Substitutions in a nanobody against a DUF7683 protein

The target is a DUF7683 domain-containing protein from Nocardiaceae, and the sequence used here may be one domain of it. The binding site spans strands and neighboring loops, where aromatic side chains lie among charged ones. All structures and binding effects described here are computed predictions, not laboratory measurements.

Target sequence: MWYLEAFDNETEFRTEKYLLHDMTAEIVKEILGIDDNNFDLPVVARFSCVQLDKVLKFAKYTHEPIDVIKNCEYFVGLFAD

Starting nanobody sequence: QVQLVESGGGMVQPGGSLRLSCAASGFTFSRFYMPWVRRAPGKGPEWVSVIDDDGDGTSYADSVEGRFTISRDNAKNTLYLQMNSLKPEDTALYYCARLSFKGGGRIAYWGQGTQVTVSS

Modelled complex:
């Protein structure tokens, strides 16, 4: 399943977790405008950084409204069930 | 002070099983995503698996999916990796780490590693 997650920059704790319904890798790549050449994640190949101005583009795939918090880092990731 | 101590490595024949443990201290373990990373001889680090903060979400590298199971016990501040159907290609030094998503994602802290050797 795909999730959009927020991490607080001061605590580094996860503060938000949104299930993305009907999400695919193709949709993620289209929203983010990427071709998967980002190797900066040291240990997980299935997480992609989401720039703050693109976070709300995921809103139609969630069942709850997204509150964009500018002191957070946002990531989209694929998890096993 | 953050400490991560891996254990449970050893020598095993192909097809065997091992269970790795990582004892964590010096931070709020239950609030962090935790990966296992391995380093084979002469190679750079390779991610193996990651588990989210509450233990519900897991992800695996394609090379280990279906054979390895990551888990955590937040009450005991312990991370686990159950490794089944081990292959010679799984021979590596295995580390647990504390994953930070700050600055686009980085490993902030590493353990000392535990050696896994799979040979006949």
């Amino acid at each position: 399943m795909w999730y959009l997650e927020a991490f607080d920059n001061e605590t580094e704790f996860r503060t938000e977790k949104y299930l993305l319904h009907d999400m695919t890798a193709e949709i993620v790549k289209e929203i983010l405008g990427i071709d998967d050449n980002n190797f900066d994640l040291p240990v997980v190949a299935r997480f992609s950084c989401v720039q703050l101005d693109k976070v709300l583009k995921f809103a139609k795939y969630t069942h709850e409204p997204i509150d964009v918090i500018k002191n957070c880092e946002y990531f989209v990731g694929l998890f096993a069930d | 002070q953050v400490q991560l101590v891996e254990s449970g490595g050893g020598m095993v024949q192909p097809g065997g099983s091992l269970r790795l443990s990582c004892a964590a201290s010096g931070f709020t373990f239950s609030r962090f995503y935790m990966p296992w990373v391995r380093r084979a001889p002469g190679k750079g680090p390779e991610w193996v698996s990651v588990i989210d903060d509450d233990g519900d979400g897991t992800s695996y590298a394609d090379s280990v999916e279906g054979r390895f199971t990551i888990s955590r016990d937040n009450a005991k501040n312990t991370l686990y990796l159950q490794m089944n159907s081990l292959k010679p290609e799984d021979t590596a030094l295995y580390y647990c780490a504390r994953l930070s998503f700050k600055g686009g994602g980085r490993i902030a802290y590493w353990g000392q590693g535990t050696q896994v050797t799979v040979s006949s």

Numbering is sequential along each chain and follows no antibody scheme. CDR1, CDR2 and CDR3 are the nanobody's binding loops. Each step alters the parent, meaning the best design so far, and is compared with it.

Problem 1. Binder Y33 in CDR1 hydrogen-bonds to target E5 and rests against E5, F7, R14 and F47. Binder G104 in CDR3 grazes target E73 and F75. What follows from Y33->T with G104->M?

Solution. Predicted affinity decreases sharply, and no reliable binding arrangement emerges. Losing the ring or crowding CDR3 could each be responsible, and this pair does not separate them.

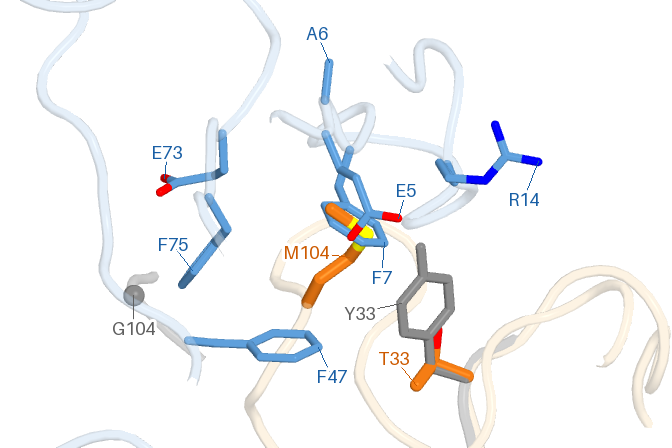
Y33->T and G104->M overlaid on the parent's pose near target E5, F7, R14, F47, E73 and F75, with old side chains gray, new ones orange and target residues blue. Only one of the repeated predictions is pictured each time, with dashes for its possible hydrogen bonds; the description keeps to bonds found in a majority of the models.

Problem 2. What happens with Y33->D alone, which replaces the binder ring beside target E5, F7, R14 and F47 with a short acid?

Solution. The variant is far inferior by the score and cannot be placed with confidence. Aspartate probably fails to cover the target's aromatic rings, and its charge may repel E5.

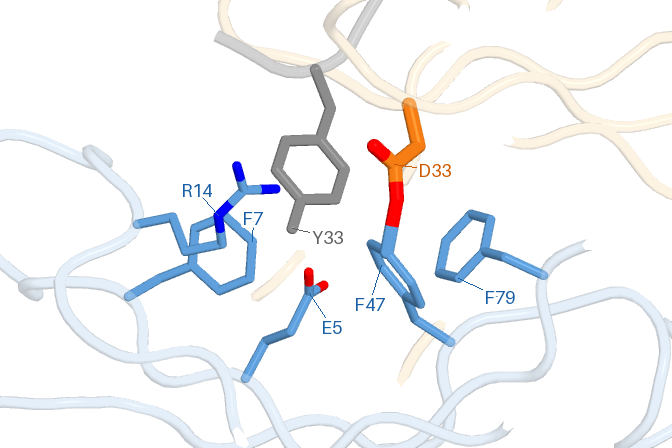
Y33->D with target E5, F7, R14, F47 and F79.

Problem 3. Binder D53 in CDR2 forms a salt bridge with target R14. How does D53->S fare?

Solution. There is a large decrease in predicted affinity, with no dependable model of the complex. Serine can hydrogen-bond but has no charge to pair with arginine, which likely accounts for the loss.

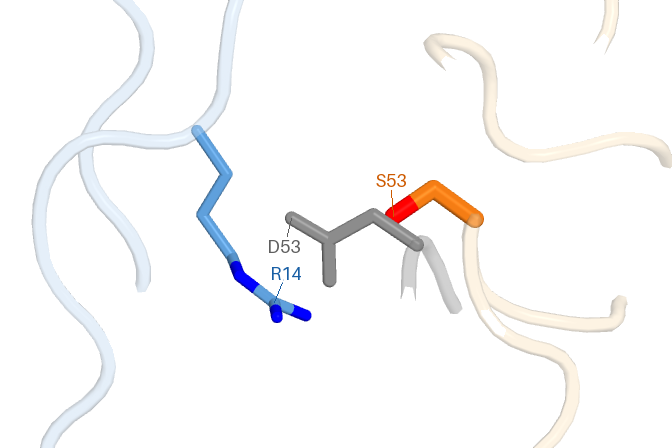
D53->S beside target R14.

Problem 4. Binder K102 in CDR3 lightly brushes target N9, E12 and E73. What does K102->R, which keeps the positive charge, do?

Solution. It is far inferior by the score, and its position on the target is uncertain. Arginine's broader tip may fit poorly, but the faint contacts of lysine do not explain so large an effect.

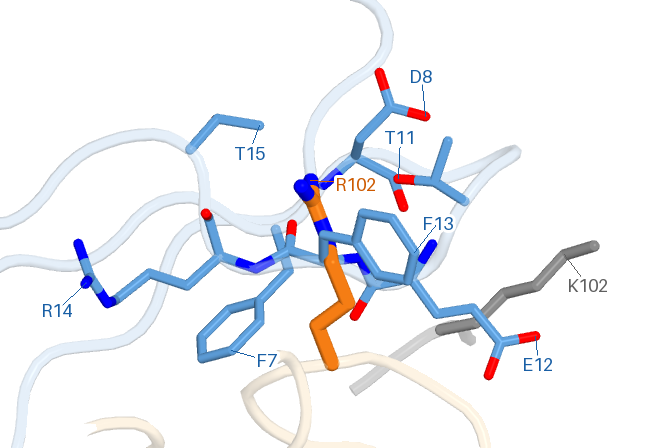
K102->R overlaid on the parent's pose near target F7, D8, T11, E12 and F13.

Problem 5. D53->N puts an amide of similar shape in place of the binder acid paired with target R14. How does it compare?

Solution. Predicted affinity decreases greatly, and no convincing complex forms in the model. Since shape is nearly preserved, charge appears to be what matters. The starting design is still the parent.

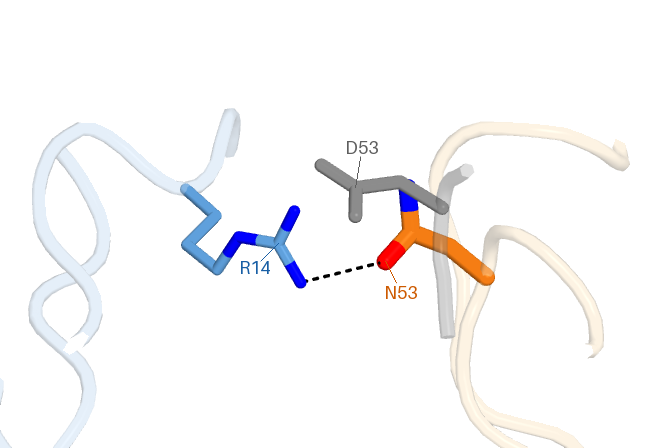
D53->N beside target R14.

Problem 6. In the binder's CDR3, G105 only skims target P42 and F75, while R106 has no lasting target contact. What is the effect of G105->W with R106->K?

Solution. The pair is superior by the score and becomes the parent. W105 lies against target L41, R46, F47 and F75 and hydrogen-bonds to the F47 backbone, while K106 makes no steady contact. Binder L99 gains contact with target F47, although binder W47 loses target V44 and binder R98 loses its salt bridge to target E12. Added nonpolar contact at 105 is a plausible cause, but neither substitution is tested alone.

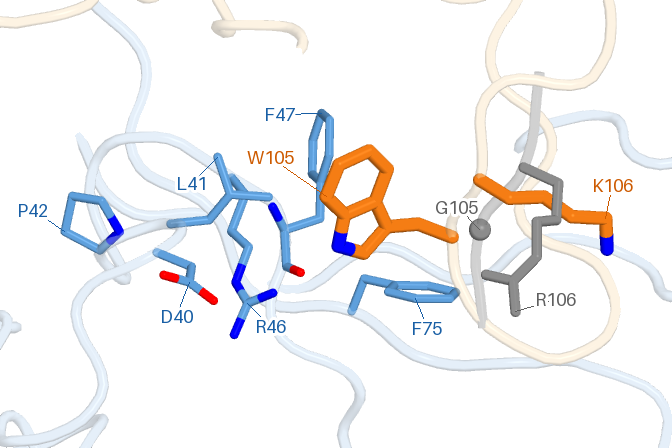
G105->W and R106->K with target L41, P42, R46, F47 and F75.

Problem 7. Binder W105 now touches target L41, R46, F47 and F75 and bonds to the F47 backbone. What does W105->N do?

Solution. Predicted affinity decreases steeply, leaving no trustworthy pose. Asparagine can also donate a hydrogen bond, but its polar amide is probably a poor partner for this largely hydrophobic patch.

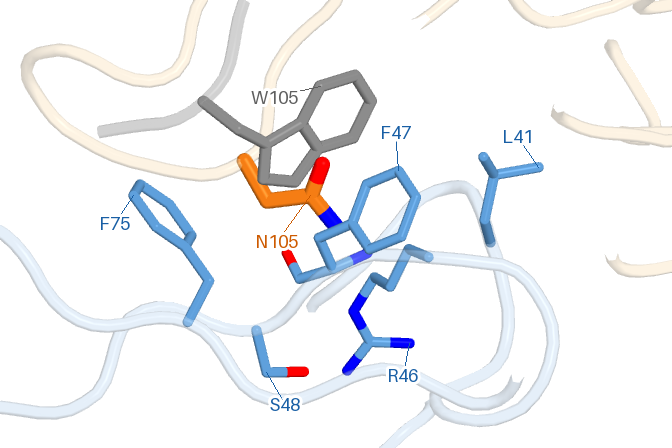
W105->N with target L41, R46, F47, S48 and F75.

Problem 8. In this parent, binder Y33 hydrogen-bonds to target E5 and also contacts F7, R14, F47 and F79. How does Y33->R fare?

Solution. By the score it is far inferior, and its binding mode is unresolved. Arginine could in principle pair with target E5, but it lacks the aromatic ring and may be repelled by target R14.

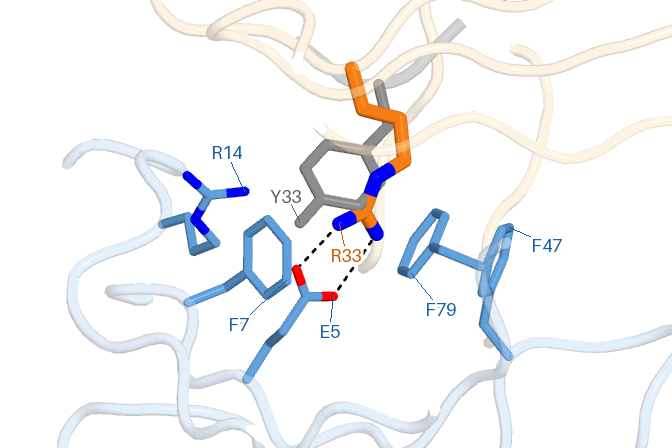
Y33->R with target E5, F7, R14, F47 and F79.

Problem 9. Binder R31 in CDR1 leans on target F13, and binder W105 covers target L41, R46, F47 and F75. What comes of R31->I with W105->Y?

Solution. A large decrease in predicted affinity follows, without a reliable structure. Tyrosine may not reproduce the fit or backbone hydrogen bond of tryptophan, but isoleucine at 31 may also contribute.

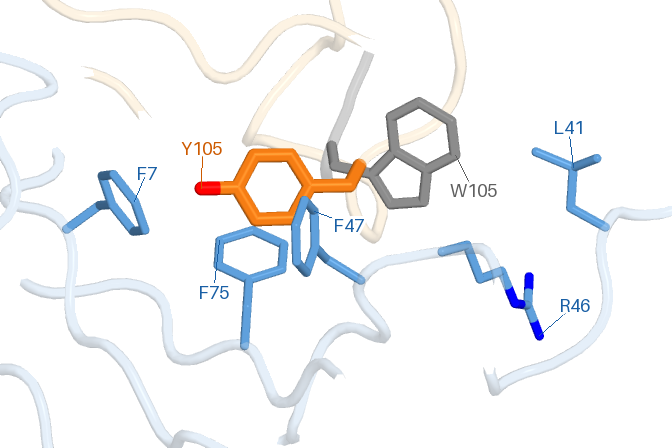
W105->Y with target F7, L41, R46, F47 and F75.

Problem 10. D53->G removes the binder side chain that forms a salt bridge with target R14. What is the result?

Solution. The variant is far inferior by the score and has no well-defined placement. Like serine and asparagine, glycine gives up the charge pair, and it may also loosen CDR2.

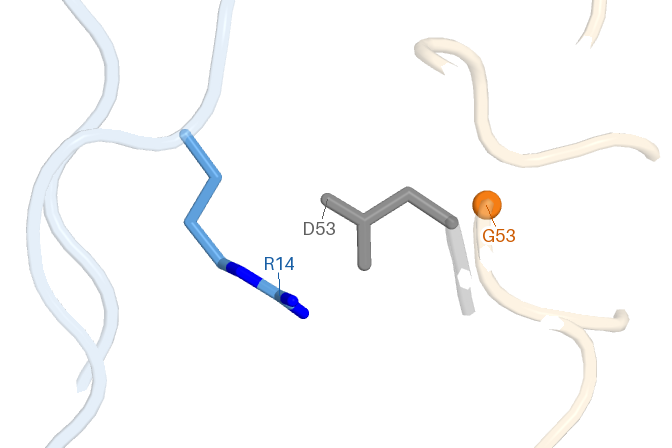
D53->G beside target R14.

Problem 11. W105->A leaves a methyl group where the binder's indole meets target L41, R46, F47 and F75 and bonds to the F47 backbone. Which way does the prediction move?

Solution. Predicted affinity increases, and the new parent carries A105 with K106. Alanine keeps only the contact with target F47, so the contacts alone do not explain the gain. One reading is that a methyl supplies the nonpolar touch that glycine and asparagine lack, without making the loop accommodate a large ring.

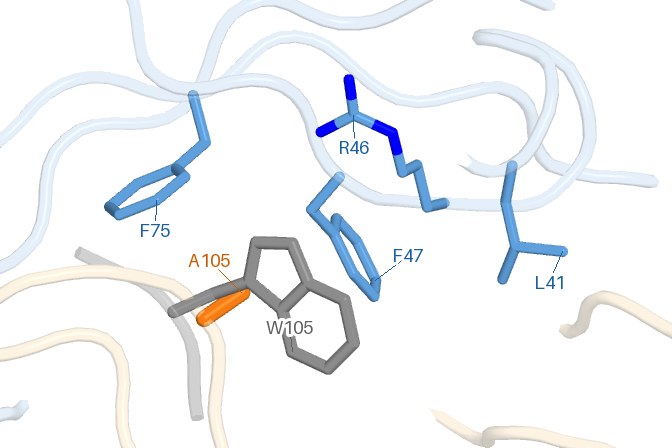
W105->A with target L41, R46, F47 and F75.

Problem 12. Binder R31 rests on target F13, and binder D56 in CDR2 scarcely reaches target D81. How does R31->M with D56->N compare?

Solution. This pair is inferior by the score. M31 still rests on F13, and N56 makes only glancing contact with target A80 and D81. The contacts change too little to explain the result. Each substitution removes a charge, and either could matter.

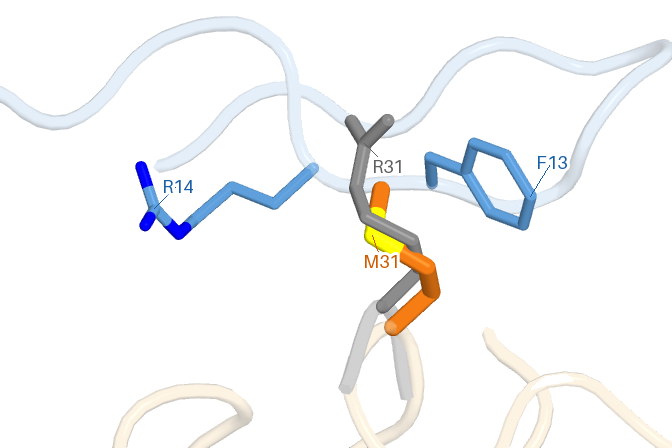
R31->M with target F13 and R14.

Problem 13. Binder F101 in CDR3 nestles among target F7, F47 and F75, and binder A105 touches F47. What happens with F101->T and A105->F together?

Solution. Predicted affinity decreases heavily, and the nanobody finds no credible pose. A ring at 105 apparently cannot make up for removing the one at 101, though the added bulk could itself be harmful.

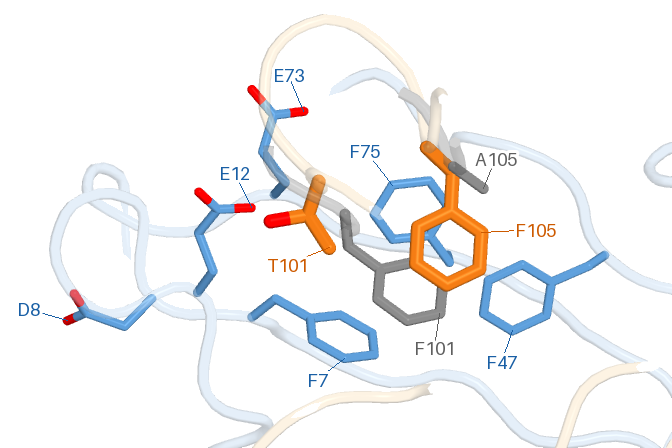
F101->T and A105->F with target F7, E12, F47, E73 and F75.

Problem 14. Binder D53 still pairs with target R14 in the parent carrying A105 and K106. What does D53->N do in this setting?

Solution. It is inferior by the score, though this time a complex can be modelled. N53 only grazes R14. Binder Y33 gains a hydrogen bond to target R14, and binder framework residue W47 gains contact with target P42 and V43. Meanwhile binder T58 loses its bond to the target A80 backbone, and binder A105 leaves target F47. The surrounding sequence seems to soften the penalty, but the acid remains preferred.

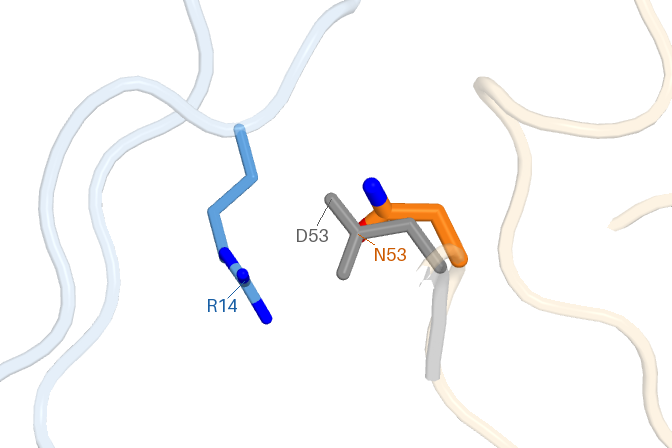
D53->N beside target R14.

Problem 15. Binder F101 contacts target F7, F47 and F75. Binder K102 now lies along target N9 and E12 and hydrogen-bonds to the N9 backbone. What follows from F101->A with K102->R?

Solution. The result is far inferior by the score, with no secure binding geometry. Removing the ring plausibly leaves a gap among the target's phenylalanines. However, K102->R is very costly by itself in step 4, so the loss cannot be assigned to position 101.

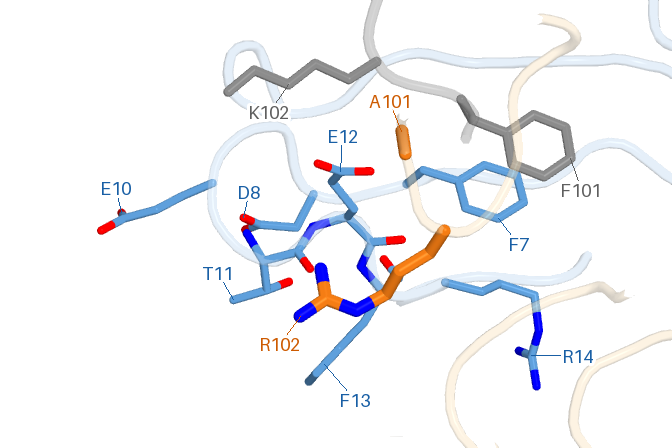
F101->A and K102->R overlaid on the parent's pose near target F7, D8, E10, E12 and F13.

Problem 16. Binder G104 sits at the edge of contact with target E73 and F75. How does G104->D fare?

Solution. Predicted affinity decreases by a wide margin, and the complex is too uncertain to interpret. The acid may repel target E73. Alternatively, the loop may need glycine's small size or flexibility, which would also fit the methionine variant in step 1.

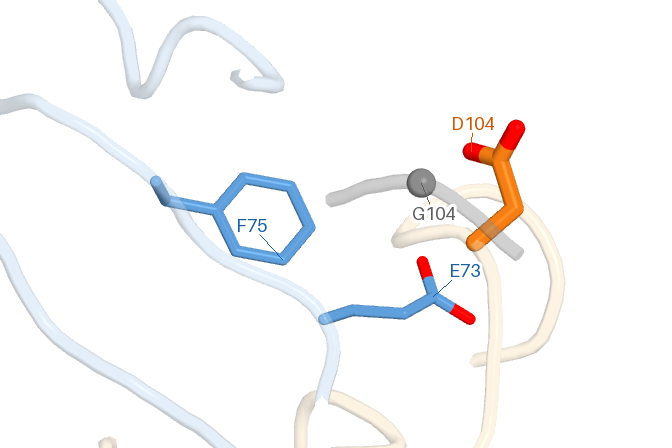
G104->D overlaid on the parent's pose beside target E73 and F75.

Problem 17. Binder G57 in CDR2 makes only marginal contact with target F79. What does G57->L do?

Solution. Predicted affinity increases, and L57 joins A105 and K106 in the parent. Leucine settles against target Y3, K17 and F79, probably covering nonpolar strand surface that glycine leaves open. Binder D52 switches its salt bridge from target K17 to R14, which also gains a salt bridge from binder D54 and a hydrogen bond from binder Y33. The backbone bond between binder T58 and target A80 drops out in this comparison.

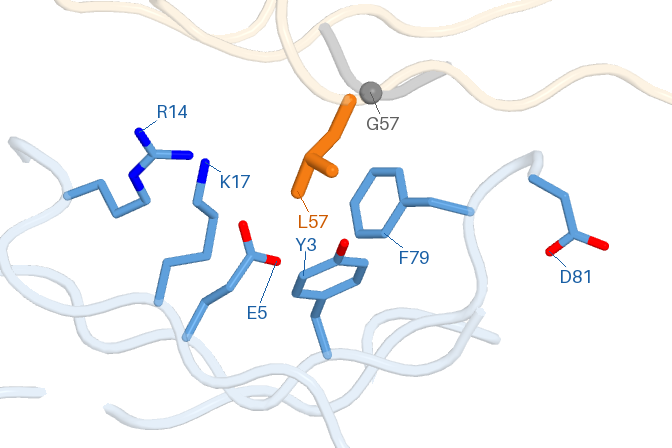
G57->L with target Y3, E5, R14, K17, F79 and D81.

Problem 18. Binder Y33 hydrogen-bonds to target E5 and R14 and presses against them and against F7 and F47. The backbone of binder G103 in CDR3 bonds to target E73. What is the effect of Y33->H with G103->H?

Solution. The variant is inferior by the score, so the parent stays. H103 preserves the backbone bond. H33 keeps the bond to E5 and contact with F7 and R14, but loses the R14 hydrogen bond and the packing against E5 and F47. The smaller ring may fill the site less well, although a cost from H103 cannot be excluded.

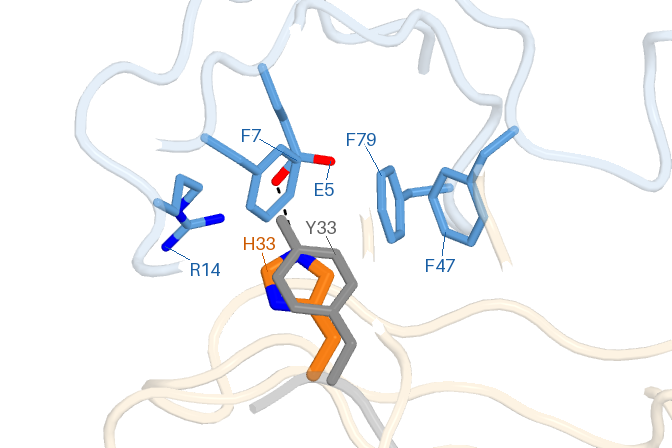
Y33->H with target E5, F7, R14, F47 and F79.

The best design overall is the one from step 17, which differs from the start by G57->L, G105->A and R106->K. It is far superior to the start by the score, and its interface is predicted with moderate confidence.

Final nanobody sequence: QVQLVESGGGMVQPGGSLRLSCAASGFTFSRFYMPWVRRAPGKGPEWVSVIDDDGDLTSYADSVEGRFTISRDNAKNTLYLQMNSLKPEDTALYYCARLSFKGGAKIAYWGQGTQVTVSS

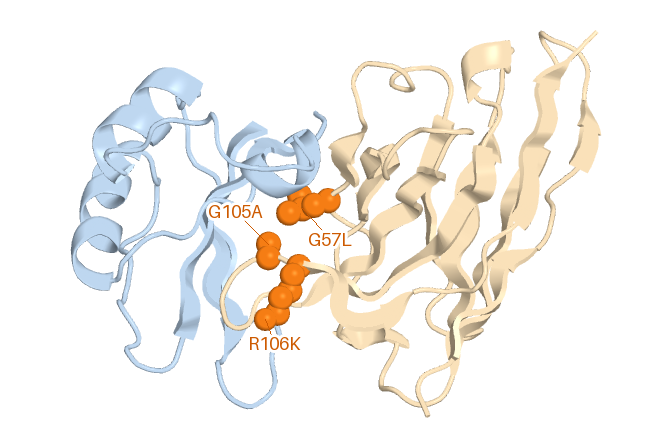
The whole final complex, with the target pale blue, the binder pale orange and side chains that differ from the start as orange spheres.

The predictions favor a binder that covers the target's aromatic surface with suitably sized side chains. Tyrosine at binder position 33 combines a ring against target F7 and F47 with hydrogen bonds to E5 and R14. Leucine at 57 reaches target Y3, K17 and F79, while alanine is the best residue tried at 105, beside target F47. Binder F101 sits among target F7, F47 and F75 and looks worth keeping, although it is never changed alone.

They also favor negative charge in CDR2. In the final model, binder D52, D53 and D54 pair with target R14, and binder D56 pairs with target K17, with the direct evidence strongest for D53. That model also shows binder T58 bonded to the target A80 backbone, so the loss seen in step 17 is not firm. Along CDR3, binder S100, K102 and G103 hydrogen-bond to target E12, N9 and E73, respectively.

The changes to avoid in the binder, according to these predictions, are a charged residue at 33, a neutral one at 53, arginine at 102, aspartate at 104 and asparagine at 105. Bulk deserves judging position by position, since the predictions prefer leucine to glycine at 57 but alanine to tryptophan at 105.